Changing a minibinder against diaminopropionate ammonia-lyase

The target is diaminopropionate ammonia-lyase from Bacteroidota: MTERYYKNTPNNIIVNDETVGVLKKYNALNFHKSIDGYKPTPLVQLPNLSEKYQVGNIYVKDESHRFGLNAFKVLGASYAINQSLEKDHSIVTFCTATDGNHGRAVAWSATRSGKKAVIFVPKHTTTERIKAIEEYGAKVIQVNGNYHEACQQAKDASKANKWTLIQDTAWADYTYIPSLIMAGYLTMFKELEENMDIKTIDLVFLQAGVGSMAASGIYYFLNKYGKNRPKIVIVEPEEADGILSSFQNNKIVTSKGSSTTIMAGLNCETPSVGAWTLLKNGTDYSIKINDNYAKLAMRELYFPLGSDKKIISGESGAAGLAGFLAIVNEIDLNPVKASLNINKNTNILFISTEGDTDKQVFQKIIKARHG

The starting binder has 70 residues: MRFPYFDFEDDGEFAFLYRLARSGDFLFNSPAARRYVRAYRRYRRGGEAALAALLDAYNALYDDLFRARR

Modelled complex:
């Protein structure tokens, strides 16, 4: 029973560590507003879905509209690159390892700043994903190895060539740039303040890979509302549940899952060192869900009820709603539903962190009918 | 077990929907969900001979959940 979720007792304390120091100091929103083409992404209300699930209001922050990159990751990469250039004008080349949204974000951000980007991708990365990164002007190096080997080669190449590594997870000797990425993610949450019609949010679902986006959200809500913040549920893939495992062990641990999930943006084994304290101190529940809940959530958003707006949300993008669907549909999770006080007055926020970034896979999931 | 028409080779999605639909909870309190439960049970007993009926029941449940309520 407890293996599927962890009920946390958060102390609601923002610890003034290096990460929080960066989050406090920098105003990524003003930077993002200065970028040509900036718009706040839509905050979509779904009244018919709210009625179906007998809750108050459902709000979805739709990051598929972020700078035309179809995902939220550009908020972090663009800010980290901007701040790196402000600190050292002589930087020529930025570098990272990824086969997804982060690579496109780094490529786009470096190129718009007149700089080079070198993106290391694992052996299994499809030609389509490589092309998507190259379309933003980056050089792609496909390594003969897995993601961990791509990360190691990016790190080694960065040192050897004096490139600036932009990686979205932190470890013992690499915390500043990941903190700038987390500061960049604050823009997404600060935009919520610009919507005059939003009701008070009672419950927020934050899907997590290494936990950087979720920790940014926790910082935002704790800093703004203190103990009166919404309740926060972290959602992970069951085969990549590093944060849930870390809660169960009361320390950072590596997931024992297979690391096989369609939720590619959440397919991470170990929480970021920079995210953990915020997660520990500001999370109410951590849960894990299987891929079929992600597919169900994608379909619920793509096929709107009545006059609700359609939302194109990818596998990782729909994972927050997937967590909610698990809580309300599984008997084993009824204690979570009761403890969160989910009822017809509960206002819920989801973050759709990506759209149809892999269009062929997206269409196959949406066209689940046989024959 | 693999179904010949399923795109992701996710042989667990039929079992997943059965687990949810057999509860009869609000979302799955419908004739399409009950039909799916029966078709899945028949498929588990009868194998390939019952596969076409399972696929038809799956499509009916899919339509009930996502398309018939517009």
């Amino acid at each position: 029973m407890t293996e599927r979720y962890y009920k946390n007792t958060p102390n609601n304390i923002i610890v003034n560590d290096e990460t929080v120091g960066v989050l406090k100091k920098y105003n990524a929103l003003n930077f993002h507003k200065s970028i040509d083409g900036y718009k706040p992404t839509p905050l979509v209300q779904l009244p018919n879905l709210s009625e179906k699930y007998q809750v108050g209001n459902i709000y979805v922050k739709d990051e598929s509209h972020r700078f035309g990159l179809n995902a939220f990751k550009v908020l972090g990469a663009s800010y980290a690159i901007n701040q790196s250039l402000e600190k050292d004008h002589s930087i020529v080349t930025f570098c990272t390892a990824t086969d997804g949204n982060h690579g496109r974000a780094v490529a786009w951000s470096a190129t718009r700043s007149g700089k080079k980007a070198v993106i290391f991708v694992p052996k299994h990365t499809t030609t389509e994903r490589i092309k998507a990164i190259e379309e933003y002007g980056a050089k792609v190096i496909q390594v003969n190895g897995n993601y961990h080997e791509a990360c190691q080669q990016a790190k080694d190449a960065s040192k050897a060539n004096k490139w600036t590594l932009i990686q979205d997870t932190a470890w013992a000797d690499y915390t500043y740039i990941p903190s700038l990425i987390m500061a960049g993610y604050l823009t997404m949450f600060k935009e919520l303040e610009e919507n005059m019609d939003i009701k008070t949010i009672d419950l927020v679902f934050l899907q997590a890979g290494v936990g950087s986006m979720a920790a940014s959200g926790i910082y935002y809500f704790l800093n703004k509302y203190g103990k009166n913040r919404p309740k926060i549920v972290i959602v992970e893939p069951e085969e990549a549940d590093g944060i849930l495992s870390s809660f169960q062990n009361n320390k950072i641990v590596t997931s024992k899952g297979s690391s096989t999930t369609i939720m590619a943006g959440l397919n991470c084994e170990t929480p970021s060192v920079g995210a953990w304290t915020l997660l520990k101190n500001g999370t109410d529940y951590s849960i894990k869900i299987n891929d079929n809940y992600a597919k169900l959530a994608m379909r619920e958003l793509y096929f709107p009820l009545g006059s609700d707006k359609k939302i194109i949300s990818g596998e990782s993008g729909a994972a927050g709603l997937a967590g909610f669907l698990a809580i309300v549909n599984e008997i084993d999770l009824n204690p979570v539903k009761a403890s969160l006080n989910i009822n017809k007055n509960t206002n819920i926020l989801f973050i759709s962190t990506e759209g149809d970034t892999d269009k062929q896979v997206f269409q196959k999931i949406i066209k689940a009918r046989h024959g | 077990m693999r179904f010949p028409y399923f795109d992701f080779e996710d042989d667990g999605e039929f079992a997943f929907l059965y687990r949810l639909a057999r509860s009869g909870d609000f979302l799955f309190n419908s004739p399409a969900a009950r039909r799916y439960v029966r078709a899945y049970r028949r498929y588990r007993r009868g194998g390939e001979a019952a596969l076409a009926a399972l696929l038809d029941a799956y499509n009916a449940l899919y339509d009930d959940l996502f398309r018939a309520r517009r």

The site combines a target helix carrying Tyr293, Lys295, Leu296 and Arg299 with patches around Asn329 and the tail residues Arg369 and His370. The binder meets it mainly through its first and third helices. All structures and outcomes here are computed predictions, and none has been checked in the lab.

Each variant is built on the best binder so far, the working design, and compared with it. Changes are always in the binder, and residues numbered above 70 always belong to the target.

The first variant combines Phe28Ile and Tyr58Phe. Phe28, in a loop, grazes Asn329, while Tyr58 in the third helix rests against His370. The ranking is essentially unchanged. Ile28 makes no lasting contact and Phe58 lies against Ala368, suggesting that the tyrosine hydroxyl is dispensable.

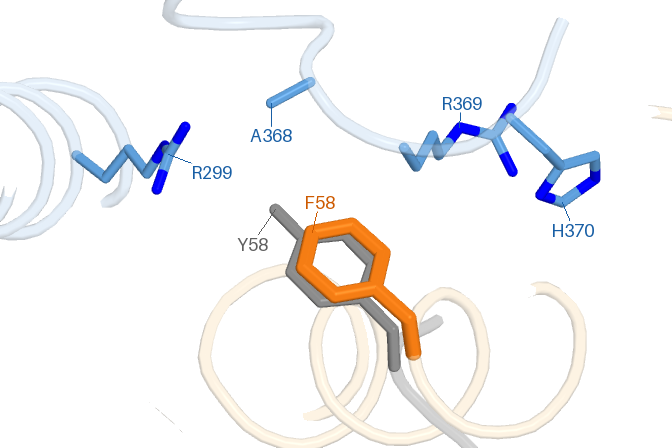
Tyr58Phe near target Ala368 and His370, with the old side chain gray, the new one orange and target residues blue. The close-ups each come from a single predicted structure, whose polar contacts are dashed; the discussion ignores those that don't recur across predictions.

Next come Glu13Leu, Asp25Asn and Phe28Tyr. Glu13, in the first helix, touches Asn292 and forms salt bridges with Lys295 and Arg299; the two loop residues only brush Asn329. The result is a large predicted loss. No reliable pose emerges, plausibly because leucine cannot pair with those positive charges, though the loop changes may contribute.

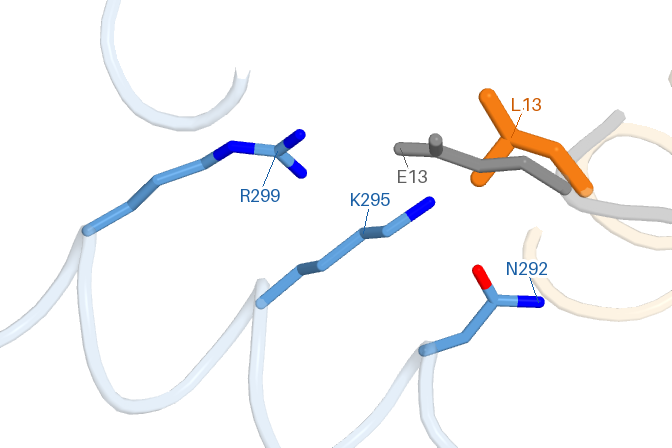
Glu13Leu with target Asn292, Lys295 and Arg299.

Asp10Thr and Arg67Lys alter a loop residue that skims Asn292 and a third-helix residue that skims Phe303. The predicted effect is neutral. Thr10 has no stable partner, Lys67 stays peripheral, and the binder's Tyr62 loses its contact with Arg299 at no apparent cost.

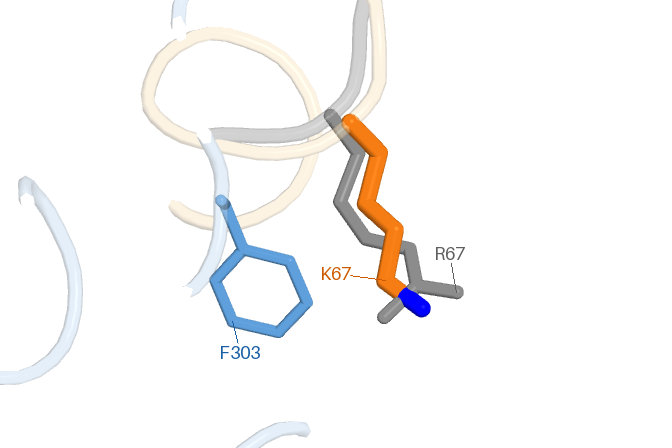
Arg67Lys beside target Phe303.

Another variant carries Phe16Pro, Phe26Ile and Asn59Leu. Phe16 sits against Asn292 and Tyr293, and loop residue Phe26 grazes the target's Lys52 and Gln54. Asn59, in the third helix, touches Arg369 and hydrogen-bonds to the His370 backbone. This set ranks far lower and cannot be placed with confidence. Proline may disrupt the first helix, and leucine's side chain cannot supply the hydrogen bond.

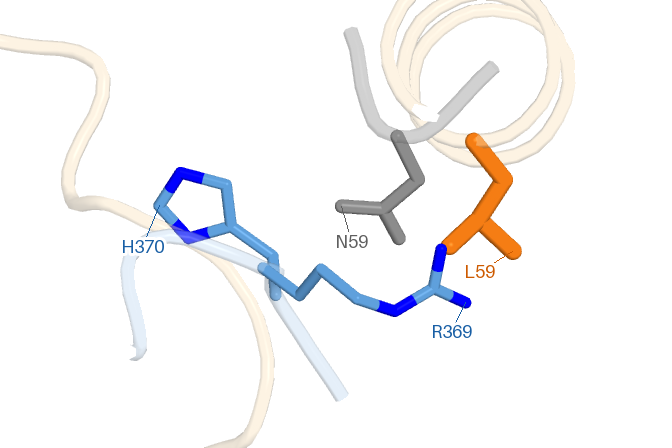
Asn59Leu with target Arg369 and His370.

Asp10Ile, Glu13Gln and Phe16Met all replace neighbors of Asn292, including the glutamate paired with Lys295 and Arg299. The variant comes out far behind in the prediction, with no dependable pose. Glutamine keeps glutamate's shape without its charge, which again points to the salt bridges, although losing the Phe16 ring could matter too.

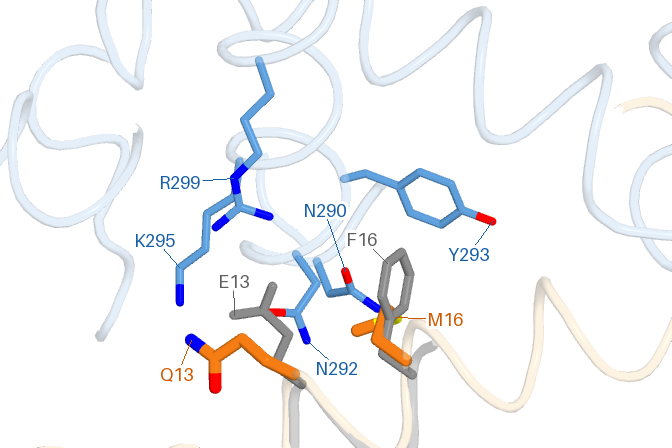
Glu13Gln and Phe16Met near target Asn292, Tyr293, Lys295 and Arg299.

Phe8Leu changes a loop residue with no regular target contact, and Leu20Tyr a first-helix residue lying on Tyr293. Together they are predicted to diminish binding. Tyr20 meets Leu296 and Asn329 instead, and Phe16 also reaches Leu296. The bulkier ring may fit poorly where leucine sat.

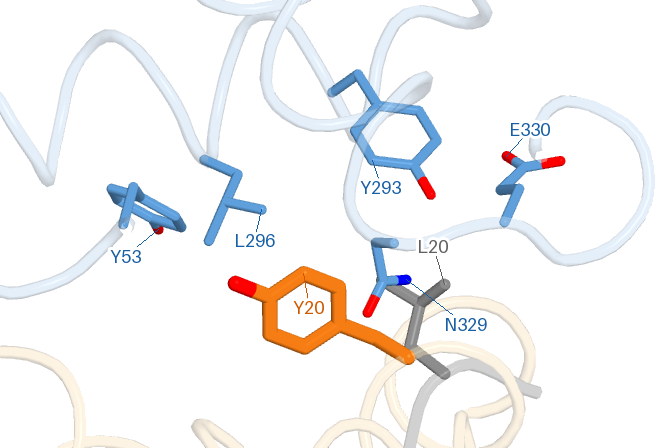
Leu20Tyr among target Tyr293, Leu296 and Asn329.

Phe16Trp and Arg19Asn both fall in the first helix, where Phe16 contacts Asn292 and Tyr293, and Arg19 pairs with Glu330 while lying near the target's Arg4. The predicted effect is negative. Trp16 adds Leu296, and the binder's Leu20 and Phe28 gain contacts, but Asn19 has no steady partner. The extra packing may not repay the lost salt bridge.

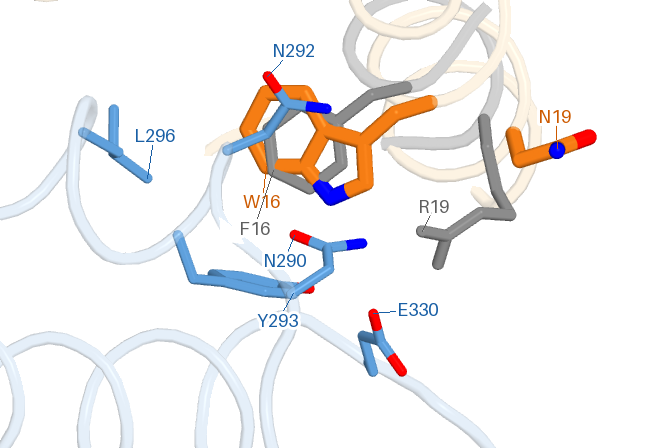
Phe16Trp and Arg19Asn with target Tyr293, Leu296 and Glu330.

Phe16Pro now appears with Leu27Val. Phe16 rests on Asn292 and Tyr293, while loop residue Leu27 lightly touches the target's Lys52, Tyr53 and Glu300. A large predicted loss follows, and the pose is uncertain. Proline, which lacks the backbone hydrogen that helices rely on, is the common suspect in both variants containing it.

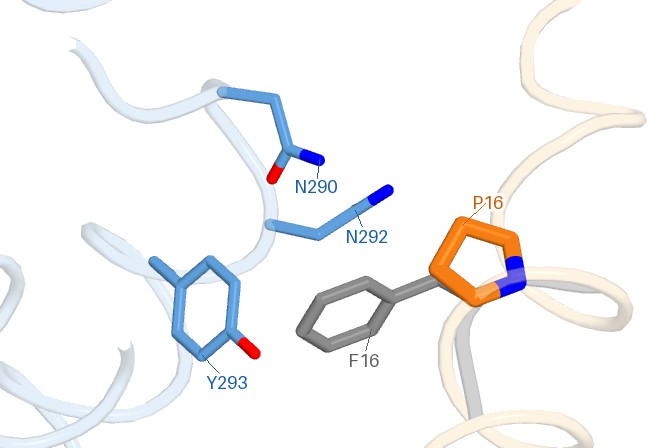
Phe16Pro near target Asn290, Asn292 and Tyr293.

Phe8Pro and Tyr58Ala remove two rings, the first without a steady target contact and the second against His370. The variant ranks about level with the working design. The binder shifts, Ala58 makes no lasting contact, and its Leu55 and Asn59 lose interactions with the target's tail. The contacts do not explain why this costs so little.

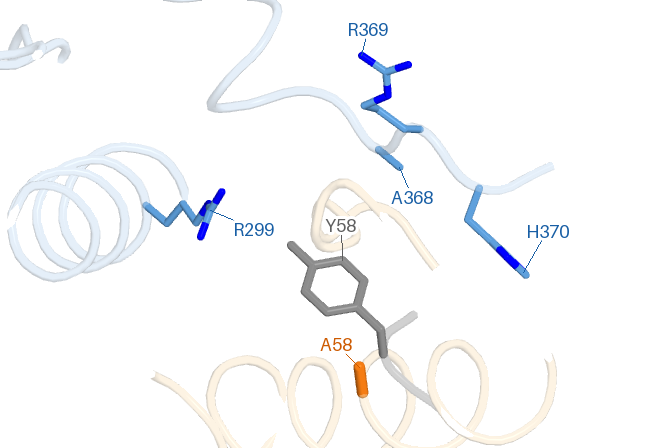
Tyr58Ala beside target Ala368, Arg369 and His370.

In the third helix, Asn59Asp changes the residue against Arg369 and His370, while Phe66Tyr changes the ring against Leu296, Arg299 and Phe303. The prediction shows neither gain nor loss. Asp59 adds a salt bridge to Arg369, but Tyr66 loses Leu296, so the effects may cancel.

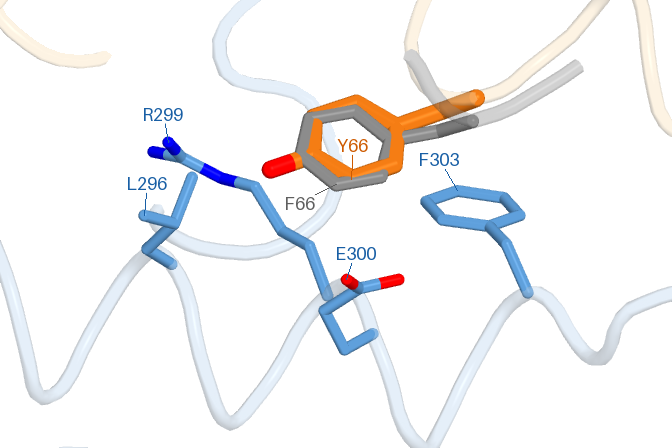
Phe66Tyr with target Leu296, Arg299 and Phe303.

Still on the starting sequence, Phe26Ile is paired with Asn59Asp. Phe26 brushes the target's Lys52 and Gln54, and Asn59 contacts Arg369 and His370. This variant ranks higher and becomes the working design. Ile26 remains marginal, while Asp59 forms a salt bridge with Arg369 in place of the hydrogen bond to His370. Charge pairing is a likely reason, though neither change is tested alone.

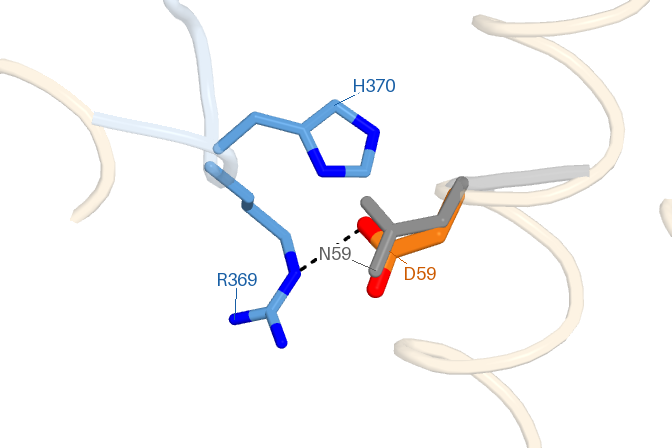
Asn59Asp beside target Arg369 and His370.

Phe3Thr and Glu13Leu follow. Phe3, in a loop, has no consistent partner, whereas Glu13 bridges Lys295 and Arg299. The pair is predicted to diminish binding sharply. The binder adopts a different pose, with Leu13 against the target's Tyr53 and Asn329. Every variant lacking the charge at position 13 has fared badly, suggesting that it helps orient the binder.

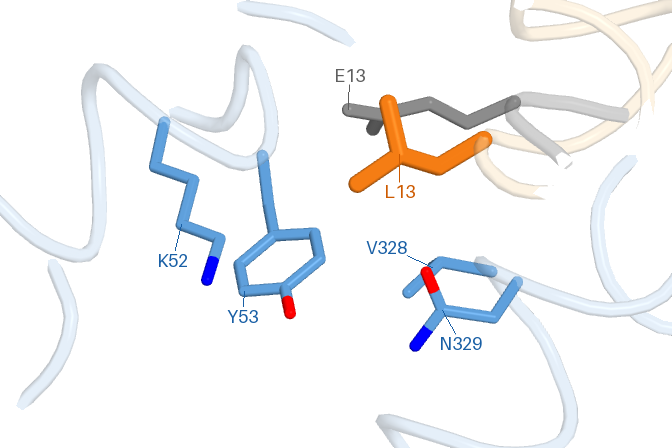
Glu13Leu with target Tyr53, Val328 and Asn329.

Tyr58Phe and Tyr62Glu alter the third helix. In the working design, Tyr58 touches Ala368 and Arg369, while Tyr62 nestles among Arg299, Phe303, Ala368 and His370 and hydrogen-bonds to the Ile366 backbone. The predicted effect is strongly negative. Glu62 has only a salt bridge to Arg299, and Phe58 just reaches Ala368. Since position 58 tolerated earlier changes, losing the Tyr62 ring is the likelier cause.

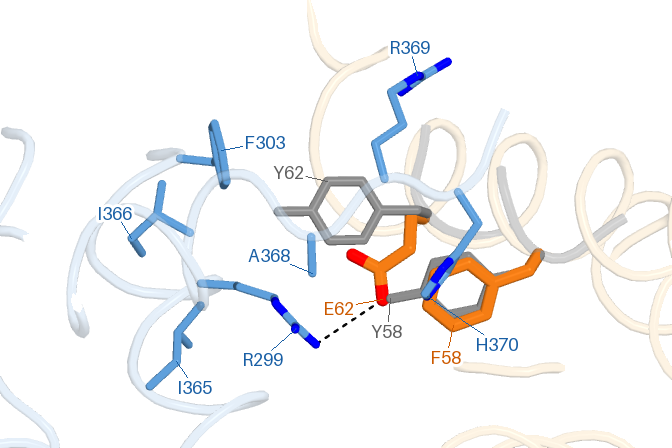
Tyr62Glu and Tyr58Phe near target Arg299, Phe303, Ile366 and Ala368.

Leu20His, Asp25Tyr and Leu27Val come together. Leu20 lies on Tyr293, Asp25 skims Val328 and Asn329, and Leu27 now rests against Leu296 and Asn329. The variant comes out well behind in the prediction, a large drop. In a shifted pose, His20 hydrogen-bonds to Tyr293, Tyr25 meets Asn329 and Glu330, and Val27 moves to the target's Lys52 and Tyr53. Lost hydrophobic packing may be responsible; the binder's Arg19 also loses its salt bridge.

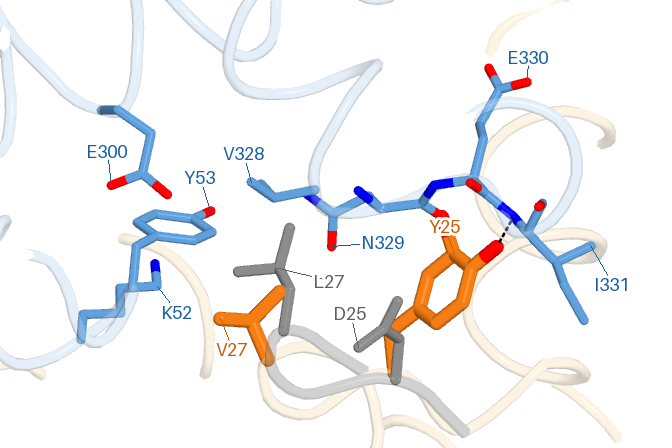
Leu27Val and Asp25Tyr with target Lys52, Tyr53, Asn329 and Glu330.

Asp25Gly, Leu27Met and Arg67Asn replace the aspartate near Val328 and Asn329, the leucine on Leu296 and Asn329, and an arginine now against Phe303 and His370. This is a predicted gain, and all three changes are kept. The pose shifts, Met27 adds Glu300 to its contacts, and the backbones of Ile26 and Met27 hydrogen-bond to Asn329. Ile26 also settles on the target's Tyr53, while Asn67 makes only glancing contact and Arg19 lets go of Glu330. Flexible glycine and longer methionine may help the loop fit, but their contributions cannot be separated.

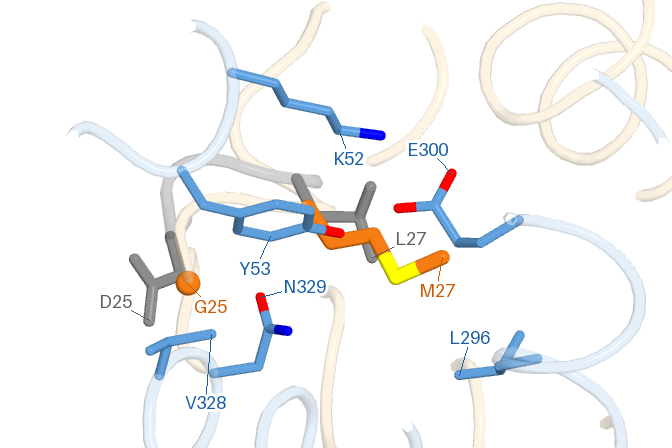
Leu27Met and Asp25Gly near target Leu296, Glu300 and Asn329.

That variant is the best overall and ranks far higher than the start. It carries Asp25Gly, Phe26Ile, Leu27Met, Asn59Asp and Arg67Asn: MRFPYFDFEDDGEFAFLYRLARSGGIMFNSPAARRYVRAYRRYRRGGEAALAALLDAYDALYDDLFNARR

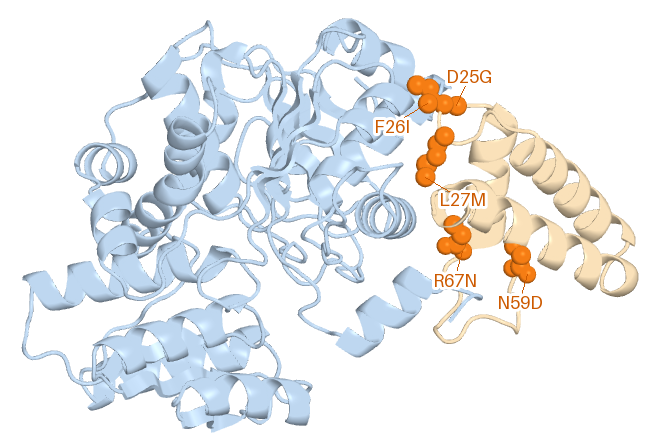
The final complex, with the target pale blue, the binder pale orange and side chains that differ from the start as orange spheres.

For this target, the predictions favor acidic binder residues facing its positive charges: Glu13 toward Arg299 and Asp59 toward Arg369. They also favor aromatic and hydrophobic packing, with Phe16 and Leu20 on Tyr293, Tyr62 between Arg299 and the tail, and Phe66 against Leu296 and Phe303. The preferred loop has Gly25, Ile26 and Met27 and offers its backbone to Asn329.

Binder positions 8 and 58 appear tolerant, and the Arg19 salt bridge is not essential. Although the evidence comes from grouped changes, the predictions argue against neutralizing position 13, putting proline at 16, placing a polar ring at 20, shortening 27 to valine, or trading the ring at 62 for a charge.